The binder covers a helical surface of chorismate mutase from Micromonospora lupini. Most of this surface lies along the C-terminal helix of the target sequence, where alanines, methionines and a leucine sit among charged residues, and the rest is a patch on an earlier helix.

Target sequence: MSDEHRIAPPAGSTPAGGVDGPARIAELRVAIDALDQQIVALLAERTRVVQELTAHKTDEATVRSPERARQVLGRVHDLASRQGMPPEVAVGTYRALIDELTRMQLEMLAARRAAASLAEK

Starting minibinder, 88 residues: SSEEESEAPSQLLIRLAEKQNNPEFAEFIIVQLLEALDYRDEHNDVSEEKKEKIREIKKRVREWKKNGKDIEEGLEIIKDLIELIRSL

This is the structural model for those sequences.
């Protein structure tokens, strides 16, 4: 019994392919899942802020702003660099996020126009 | 330049609300529809029966917001608002 209580393998040991590898991978996936919960919560809050901002806008020109998109992506690049992460991970993510949120904003403006049309009838 | 059929405003509102399936988006639409309802109420000779329906649906909206903005109920409120507006 006591001899089966193993001390950690010596330095330079072959990676324990089947035993420790899967357990470590499972632990890391749990950590990723927990991070994903935090990421989605922040995305939801950002989305709510964008929705409120959009309620104060009157036209598509203020929503479809290439200059604004470029400013946001530049800021995200700088934030990612300061965090020591590959900036392309953050910029690529934000490019997709901006695209989807822009589409949502345009749909909000279309809905506002449709409701106003009902009032006139 | 070509002739294209446009989607009716009521159809667009319902489609967008269902597509987004989101309480904040539903609330945005409900606010727009309440403004349209108020405009129609102010600019038409609205019967007392219809004014009571207006008061009732406004109460439903207030309770919906207080009770957590259930999305399925929000979608029903949107449909009922559209029907009421069209009846004025």
């Amino acid at each position: 019994m006591s001899d089966e209580h193993r001390i950690a393998p010596p330095a330079g040991s072959t990676p324990a392919g089947g035993v420790d590898g899967p357990a470590r991978i499972a632990e890391l996936r749990v950590a990723i899942d927990a991070l994903d919960q935090q990421i989605v919560a922040l995305l939801a809050e950002r989305t709510r802020v964008v929705q409120e901002l959009t309620a104060h806008k009157t036209d598509e020109a203020t929503v479809r702003s290439p200059e604004r998109a470029r400013q946001v992506l530049g800021r995200v690049h700088d934030l990612a660099s300061r965090q020591g992460m590959p900036p392309e991970v953050a910029v690529g993510t934000y490019r997709a996020l901006i695209d989807e949120l822009t589409r949502m904003q345009l749909e909000m403006l279309a809905a506002r126009r449709a409701a106003a049309s009902l009032a006139e009838k | 330049s070509s002739e294209e059929e446009s989607e009716a405003p009521s159809q667009l509102l319902i489609r967008l609300a269902e597509k987004q399936n989101n309480p904040e988006f539903a609330e945005f639409i409900i606010v727009q529809l309440l403004e349209a309802l108020d405009y129609r109420d102010e600019h038409n000779d609205v019967s007392e029966e219809k004014k009571e329906k207006i008061r009732e649906i406004k109460k439903r909206v207030r309770e919906w917001k207080k009770n957590g903005k259930d999305i399925e109920e929000g979608l029903e409120i949107i449909k009922d608002l559209i029907e009421l507006i069209r009846s004025l």

The binder meets the target through helices 1 and 2, the loop between them and part of helix 4. All structures and outcomes here come from computation, with nothing measured in the laboratory. Each step edits the working design, meaning the best binder so far.

The first step changes leucine 16 to glutamate and glutamine 32 to aspartate. Leu16, in helix 1, rests against target Glu107 and Ala111, and Gln32, in helix 2, against target Arg112. Following these edits, the binder is predicted to bind far more weakly, and both are dropped. Asp32 forms a salt bridge with target Arg112, but Glu16 loses the alanine contact and sits close to target Glu107. Repulsion between the glutamates is a plausible cause, although the edits are not tested separately.

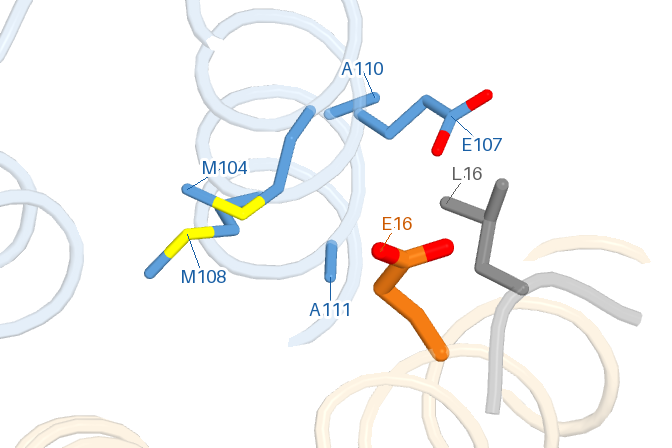
Leucine 16 to glutamate near target Glu107 and Ala111, with the old side chain gray, the new one orange and target residues blue. Each close-up shows one of several predicted models, with close polar atoms joined by dashes; the description keeps to bonds found in a majority of the models.

Step 2 changes phenylalanine 25 to lysine in helix 2, where the ring lies against target Glu107 and Met108. The variant's modelled grip is far looser than before. Lys25 pairs with target Glu107 but leaves Met108, and binder Gln20 loses its hydrogen bond to that glutamate. A salt bridge apparently cannot replace the ring's nonpolar packing.

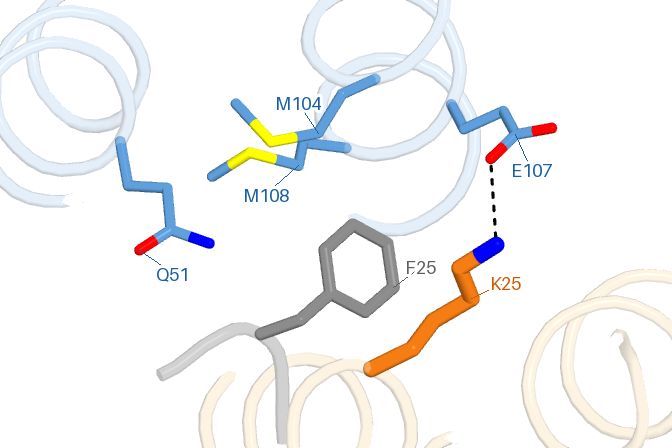
Phenylalanine 25 to lysine, with target Gln51, Met104, Glu107 and Met108.

Step 3 changes arginine 40 to lysine in helix 2, at a contact with target Ala119 and Lys121. The predicted interaction is essentially unaffected, and the working design keeps arginine. Lys40 touches only the alanine, which suggests that the contact with target Lys121 adds little.

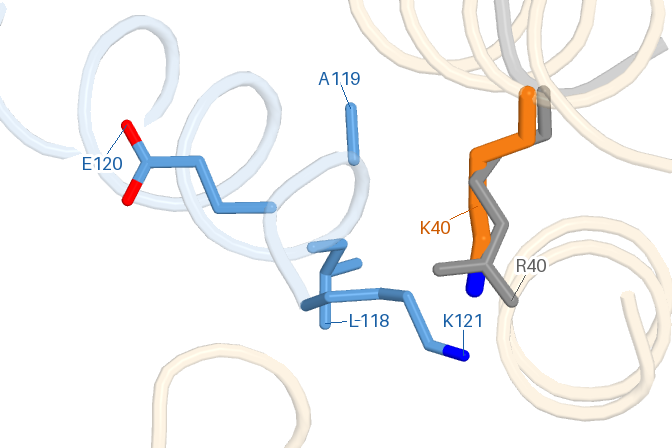
Arginine 40 to lysine, with target Leu118, Ala119, Glu120 and Lys121.

Step 4 changes serine 6 to alanine, at a helix 1 position with no consistent target contact. The computed call on binding is no change, and serine stays. Ala6 also makes no lasting contact, so the interface probably has little to lose with the hydroxyl.

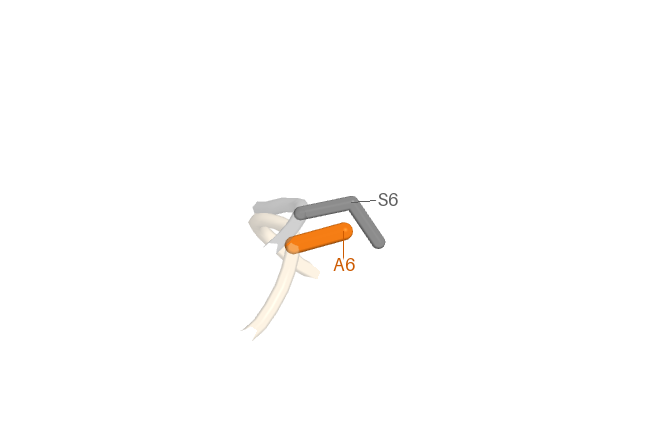
Serine 6 to alanine, with no target residue near enough to be drawn.

Step 5 changes glutamine 20 to leucine and isoleucine 82 to leucine. Gln20, in helix 1, hydrogen-bonds to target Glu107, while Ile82, in helix 4, leans on target Leu118. The expected effect is that binding gets weaker. Each new leucine only grazes its partner, and binder Leu13 also loses touch with target Leu118. The missing hydrogen bond, the looser packing or both could be responsible.

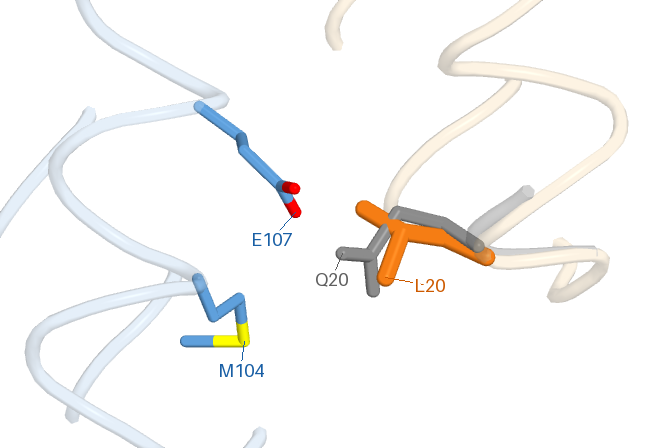
Glutamine 20 to leucine, with target Met104 and Glu107.

Step 6 changes glutamate 24 to aspartate and phenylalanine 28 to methionine, both in helix 2. Glu24 touches target Arg48, and Phe28 spans target Ala55, Met108 and Arg112. The edits leave the predicted hold far looser than that of the working design. The variant cannot be placed reliably on the target, so its contacts are unknown. Losing a ring that bridges two target helices may matter, but the shorter acid could contribute too.

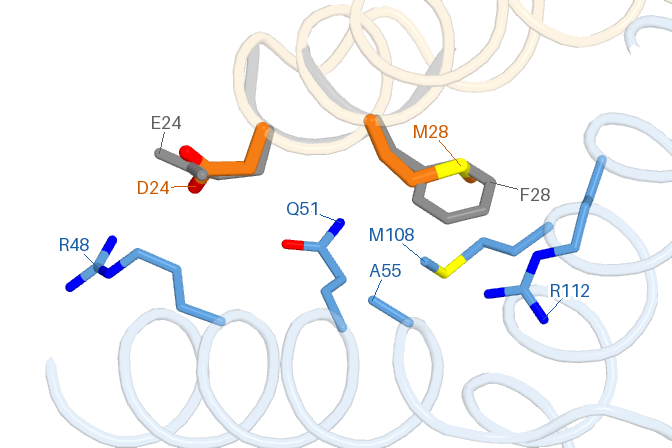
Phenylalanine 28 to methionine and glutamate 24 to aspartate, laid onto the earlier design's pose, with target Arg48, Ala55, Met108 and Arg112.

Step 7 combines proline 9 to leucine with glutamine 32 to aspartate. Pro9, in helix 1, sits against target Ala114, Ser117 and Leu118, and Gln32 against target Arg112. With these edits, the binder is predicted to bind more weakly. Leu9 keeps the proline's partners and reaches target Lys121, and Asp32 gains a salt bridge to target Arg112, though binder Leu13 slips off target Leu118. Since the contacts are mostly gains, they do not readily explain the result.

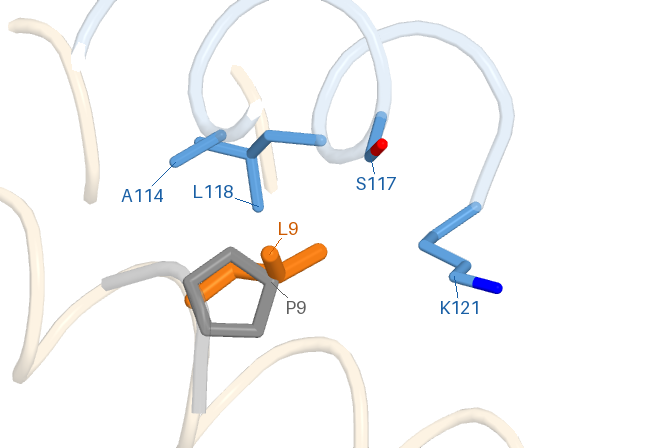
Proline 9 to leucine, with target Ala114, Ser117, Leu118 and Lys121.

Step 8 changes lysine 19 to glutamate in helix 1. The lysine forms a salt bridge with target Glu107 but also lies near the positive charge of target Arg103. The variant's computed grip is looser than before. Glu19 faces target Glu107 with a like charge, and binder Asn22 loses its hydrogen bond to target Gln51. Complementing the glutamate seems to matter more than avoiding the arginine.

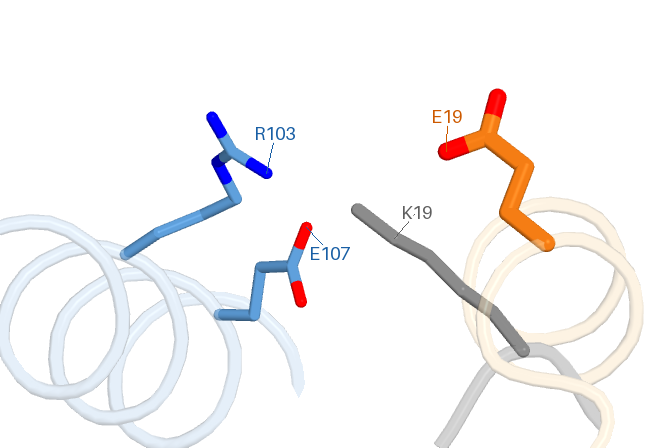
Lysine 19 to glutamate, with target Arg103 and Glu107.

Step 9 changes serine 10 to isoleucine and leucine 16 to tyrosine, both in helix 1. Ser10 only brushes target Leu118, while Leu16 contacts target Glu107 and Ala111. The modelled interaction suffers greatly. The binder shifts on the target, with Ile10 against target Ala111, Ala114 and Ala115 and Tyr16 against only Glu107. Added bulk at either position may push helix 1 out of its earlier fit.

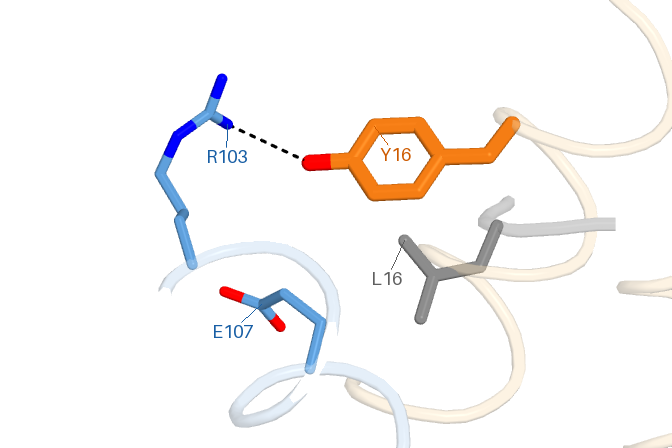
Leucine 16 to tyrosine, with the old binder laid onto the new pose beside target Arg103 and Glu107.

Step 10 changes glutamine 32 to lysine, at the contact with target Arg112. The predicted verdict on binding is a large loss. Lys32 still touches the arginine, while the binder's contacts with target Arg48 and Gln51 disappear. Repulsion between the neighboring positive charges is the likely reason.

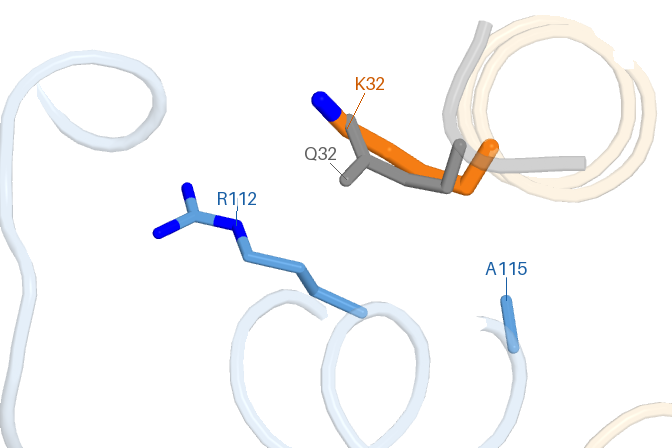
Glutamine 32 to lysine, with target Arg112 and Ala115.

Step 11, still made on the starting sequence, changes glutamine 20 to tyrosine at the hydrogen bond to target Glu107. Binding is expected to get stronger, and this variant becomes the working design. Tyr20 preserves the hydrogen bond and adds packing against target Met104 and Glu107, although some other helix 1 contacts lapse. Tyrosine probably suits the site by offering both a broad ring and a hydrogen bond donor, neither of which leucine has.

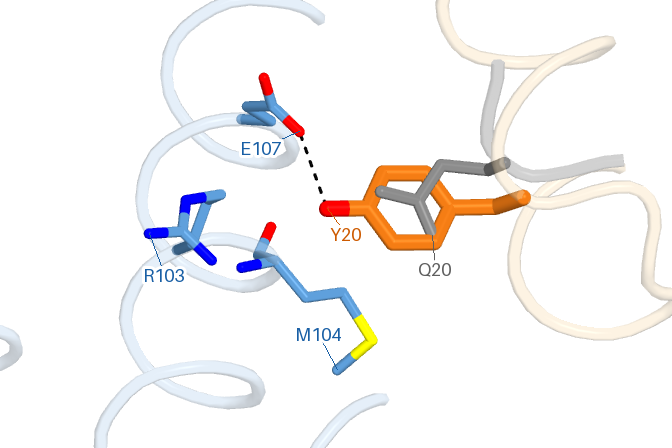
Glutamine 20 to tyrosine, with target Arg103, Met104 and Glu107.

Step 12 changes isoleucine 82 to phenylalanine, where helix 4 meets target Leu118. The edit leaves the computed hold looser than that of the working design. Phe82 touches the same leucine, so the contacts offer no clear explanation. The site may prefer the shape of isoleucine.

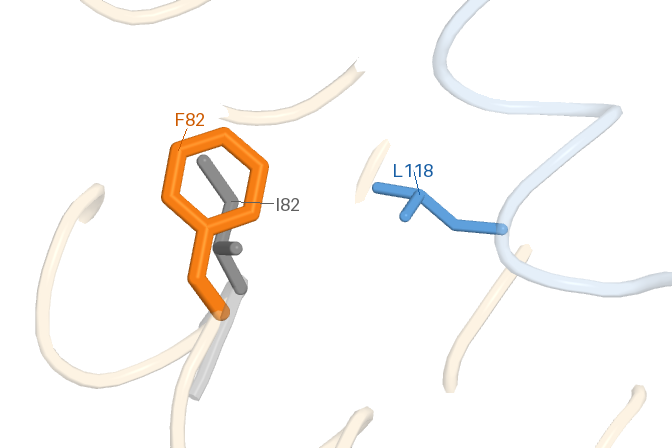
Isoleucine 82 to phenylalanine, with target Leu118.

Step 13 changes proline 9 to isoleucine and lysine 19 to arginine. Pro9 touches target Ala114, Ser117 and Leu118, and Lys19 pairs with target Glu107. Following these edits, the binder is predicted to bind about as strongly as before, and neither is carried forward. Both new residues keep the same partners, which may explain the similar result. A new salt bridge from binder Glu5 to target Lys121 brings no evident net benefit.

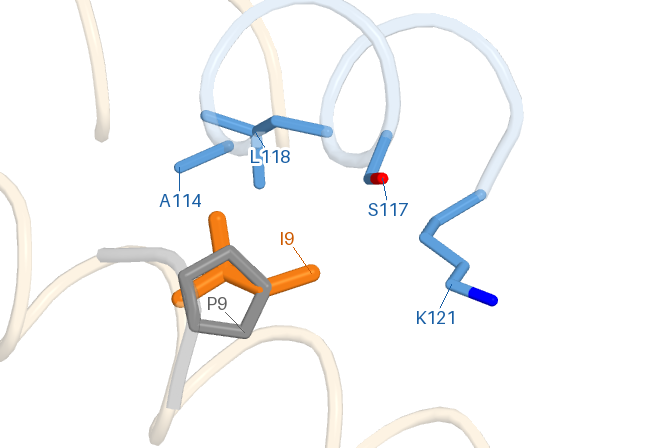
Proline 9 to isoleucine, with target Ala114, Ser117, Leu118 and Lys121.

Step 14 changes glutamate 24 to glutamine and arginine 40 to lysine. Glu24 lies against target Arg48, while Arg40 touches target Ala119 and, in this design, hydrogen-bonds to the backbone of target Leu118. The variant's modelled grip is no tighter or looser, so the working design stands. Gln24 hydrogen-bonds to target Gln51 and the Arg48 backbone, but binder Asn22 loses its bond to that glutamine and Lys40 lacks the arginine's backbone bond. These gains and losses may cancel.

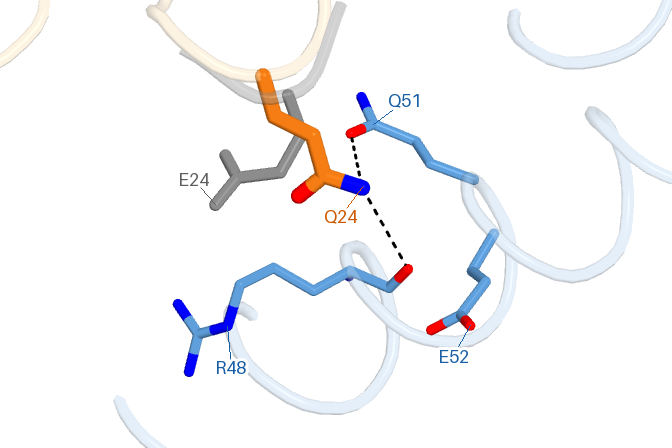
Glutamate 24 to glutamine, with target Arg48, Gln51 and Glu52.

Step 15 changes leucine 13 to phenylalanine, where helix 1 covers target Ala111 and Ala114. The predicted interaction suffers. Phe13 additionally reaches target Ala115, but binder Pro9, Asn22 and Phe28 lose contacts with target Leu118, Gln51 and Arg112, respectively. The larger ring may disturb the fit elsewhere along the interface.

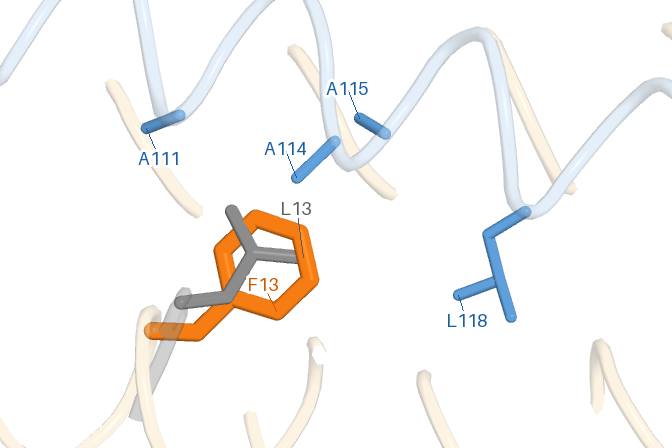
Leucine 13 to phenylalanine, with target Ala111, Ala114, Ala115 and Leu118.

Step 16 changes proline 9 to alanine and glutamine 32 to asparagine. Pro9 touches target Ala114, Ser117 and Leu118, and Gln32 touches target Arg112. The computed call on binding is a gain, and both edits join the working design. The new residues keep these partners except the serine, while binder Leu16 regains target Ala111 and binder Leu33 meets target Ala115. Smaller side chains may let the helices settle closer, and alanine favors helix formation, but neither edit can be credited alone.

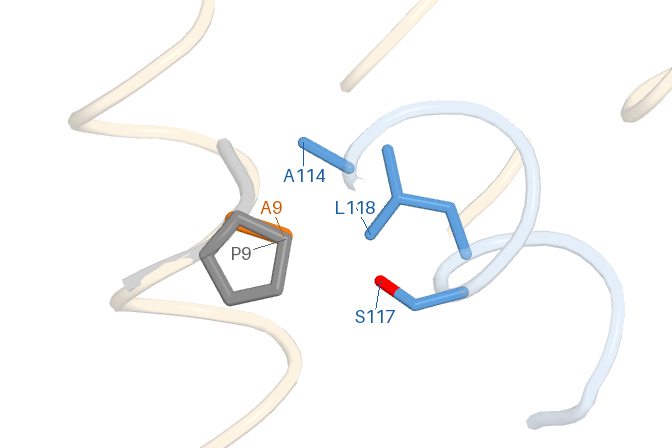
Proline 9 to alanine, with target Ala114, Ser117 and Leu118.

Step 17 changes leucine 16 to phenylalanine, over target Glu107 and Ala111. The expected effect is weaker binding. Phe16 keeps both partners and adds target Met108, while binder Asn22 loses its hydrogen bond to target Gln51. The contacts leave the cause uncertain, but an aromatic ring may fit here less well than leucine.

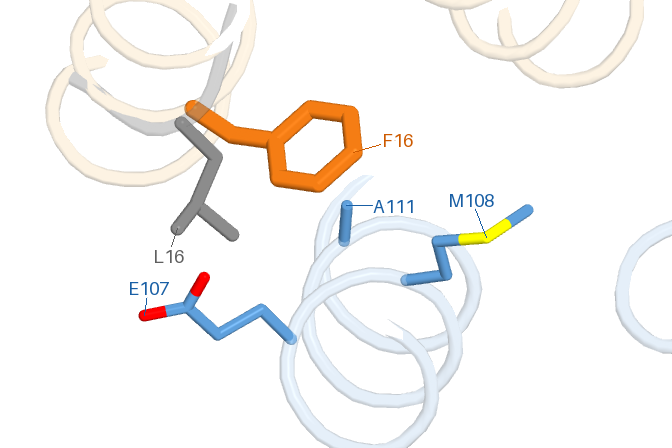
Leucine 16 to phenylalanine, with target Glu107, Met108 and Ala111.

Step 18 changes glutamate 3 to glycine and leucine 33 to serine. Glu3, in helix 1, just reaches target Lys121, and Leu33, in helix 2, rests on target Ala115. The edits leave the predicted hold about as it was and are not kept. Gly3 makes no stable contact and Ser33 only skims the alanine, suggesting that neither original contact is essential.

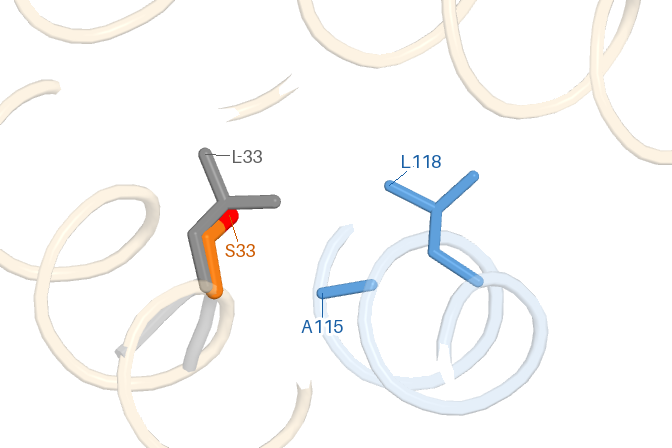
Leucine 33 to serine, with target Ala115 and Leu118.

The best design overall comes from step 16 and carries glutamine 20 to tyrosine, proline 9 to alanine and glutamine 32 to asparagine. It is predicted to bind far better than the starting design, and its interface is modelled with confidence.

Final sequence: SSEEESEAASQLLIRLAEKYNNPEFAEFIIVNLLEALDYRDEHNDVSEEKKEKIREIKKRVREWKKNGKDIEEGLEIIKDLIELIRSL

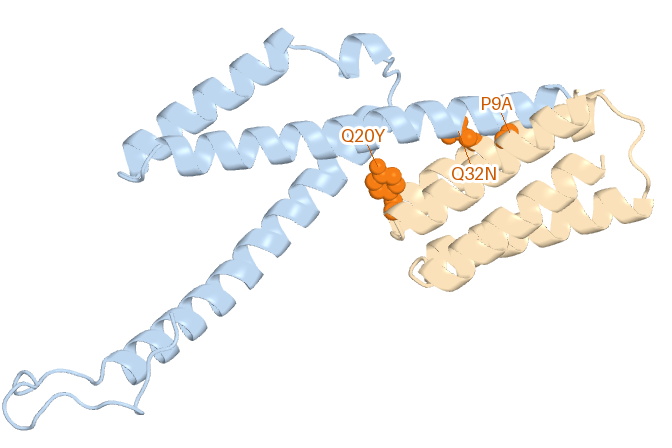
The whole final complex, with the target pale blue, the binder pale orange and the side chains that differ from the start as orange spheres.

Against this target, the predictions favor a binder that complements target Glu107 and covers the methionines beside it. That means a positive residue at binder position 19, a tyrosine at 20 that both packs and hydrogen-bonds, and a nonpolar ring at 25. Binder Phe28, which bridges two target helices, also appears worth keeping, though it is altered only alongside another edit. Along the target's alanine-rich stretch, they favor leucine at binder positions 13 and 16, with isoleucine at 82 against target Leu118. A small alanine at binder position 9 and a neutral asparagine at 32 are favored as a pair, while positions 3, 6, 24, 33 and 40 tolerate at least some substitution.

The predictions disfavor negative charge beside target Glu107, positive charge beside target Arg112, and aromatic rings at binder positions 13, 16 and 82. An extra contact or salt bridge is not enough by itself to improve predicted binding, and side chains that suit the local shape and charge appear to matter more.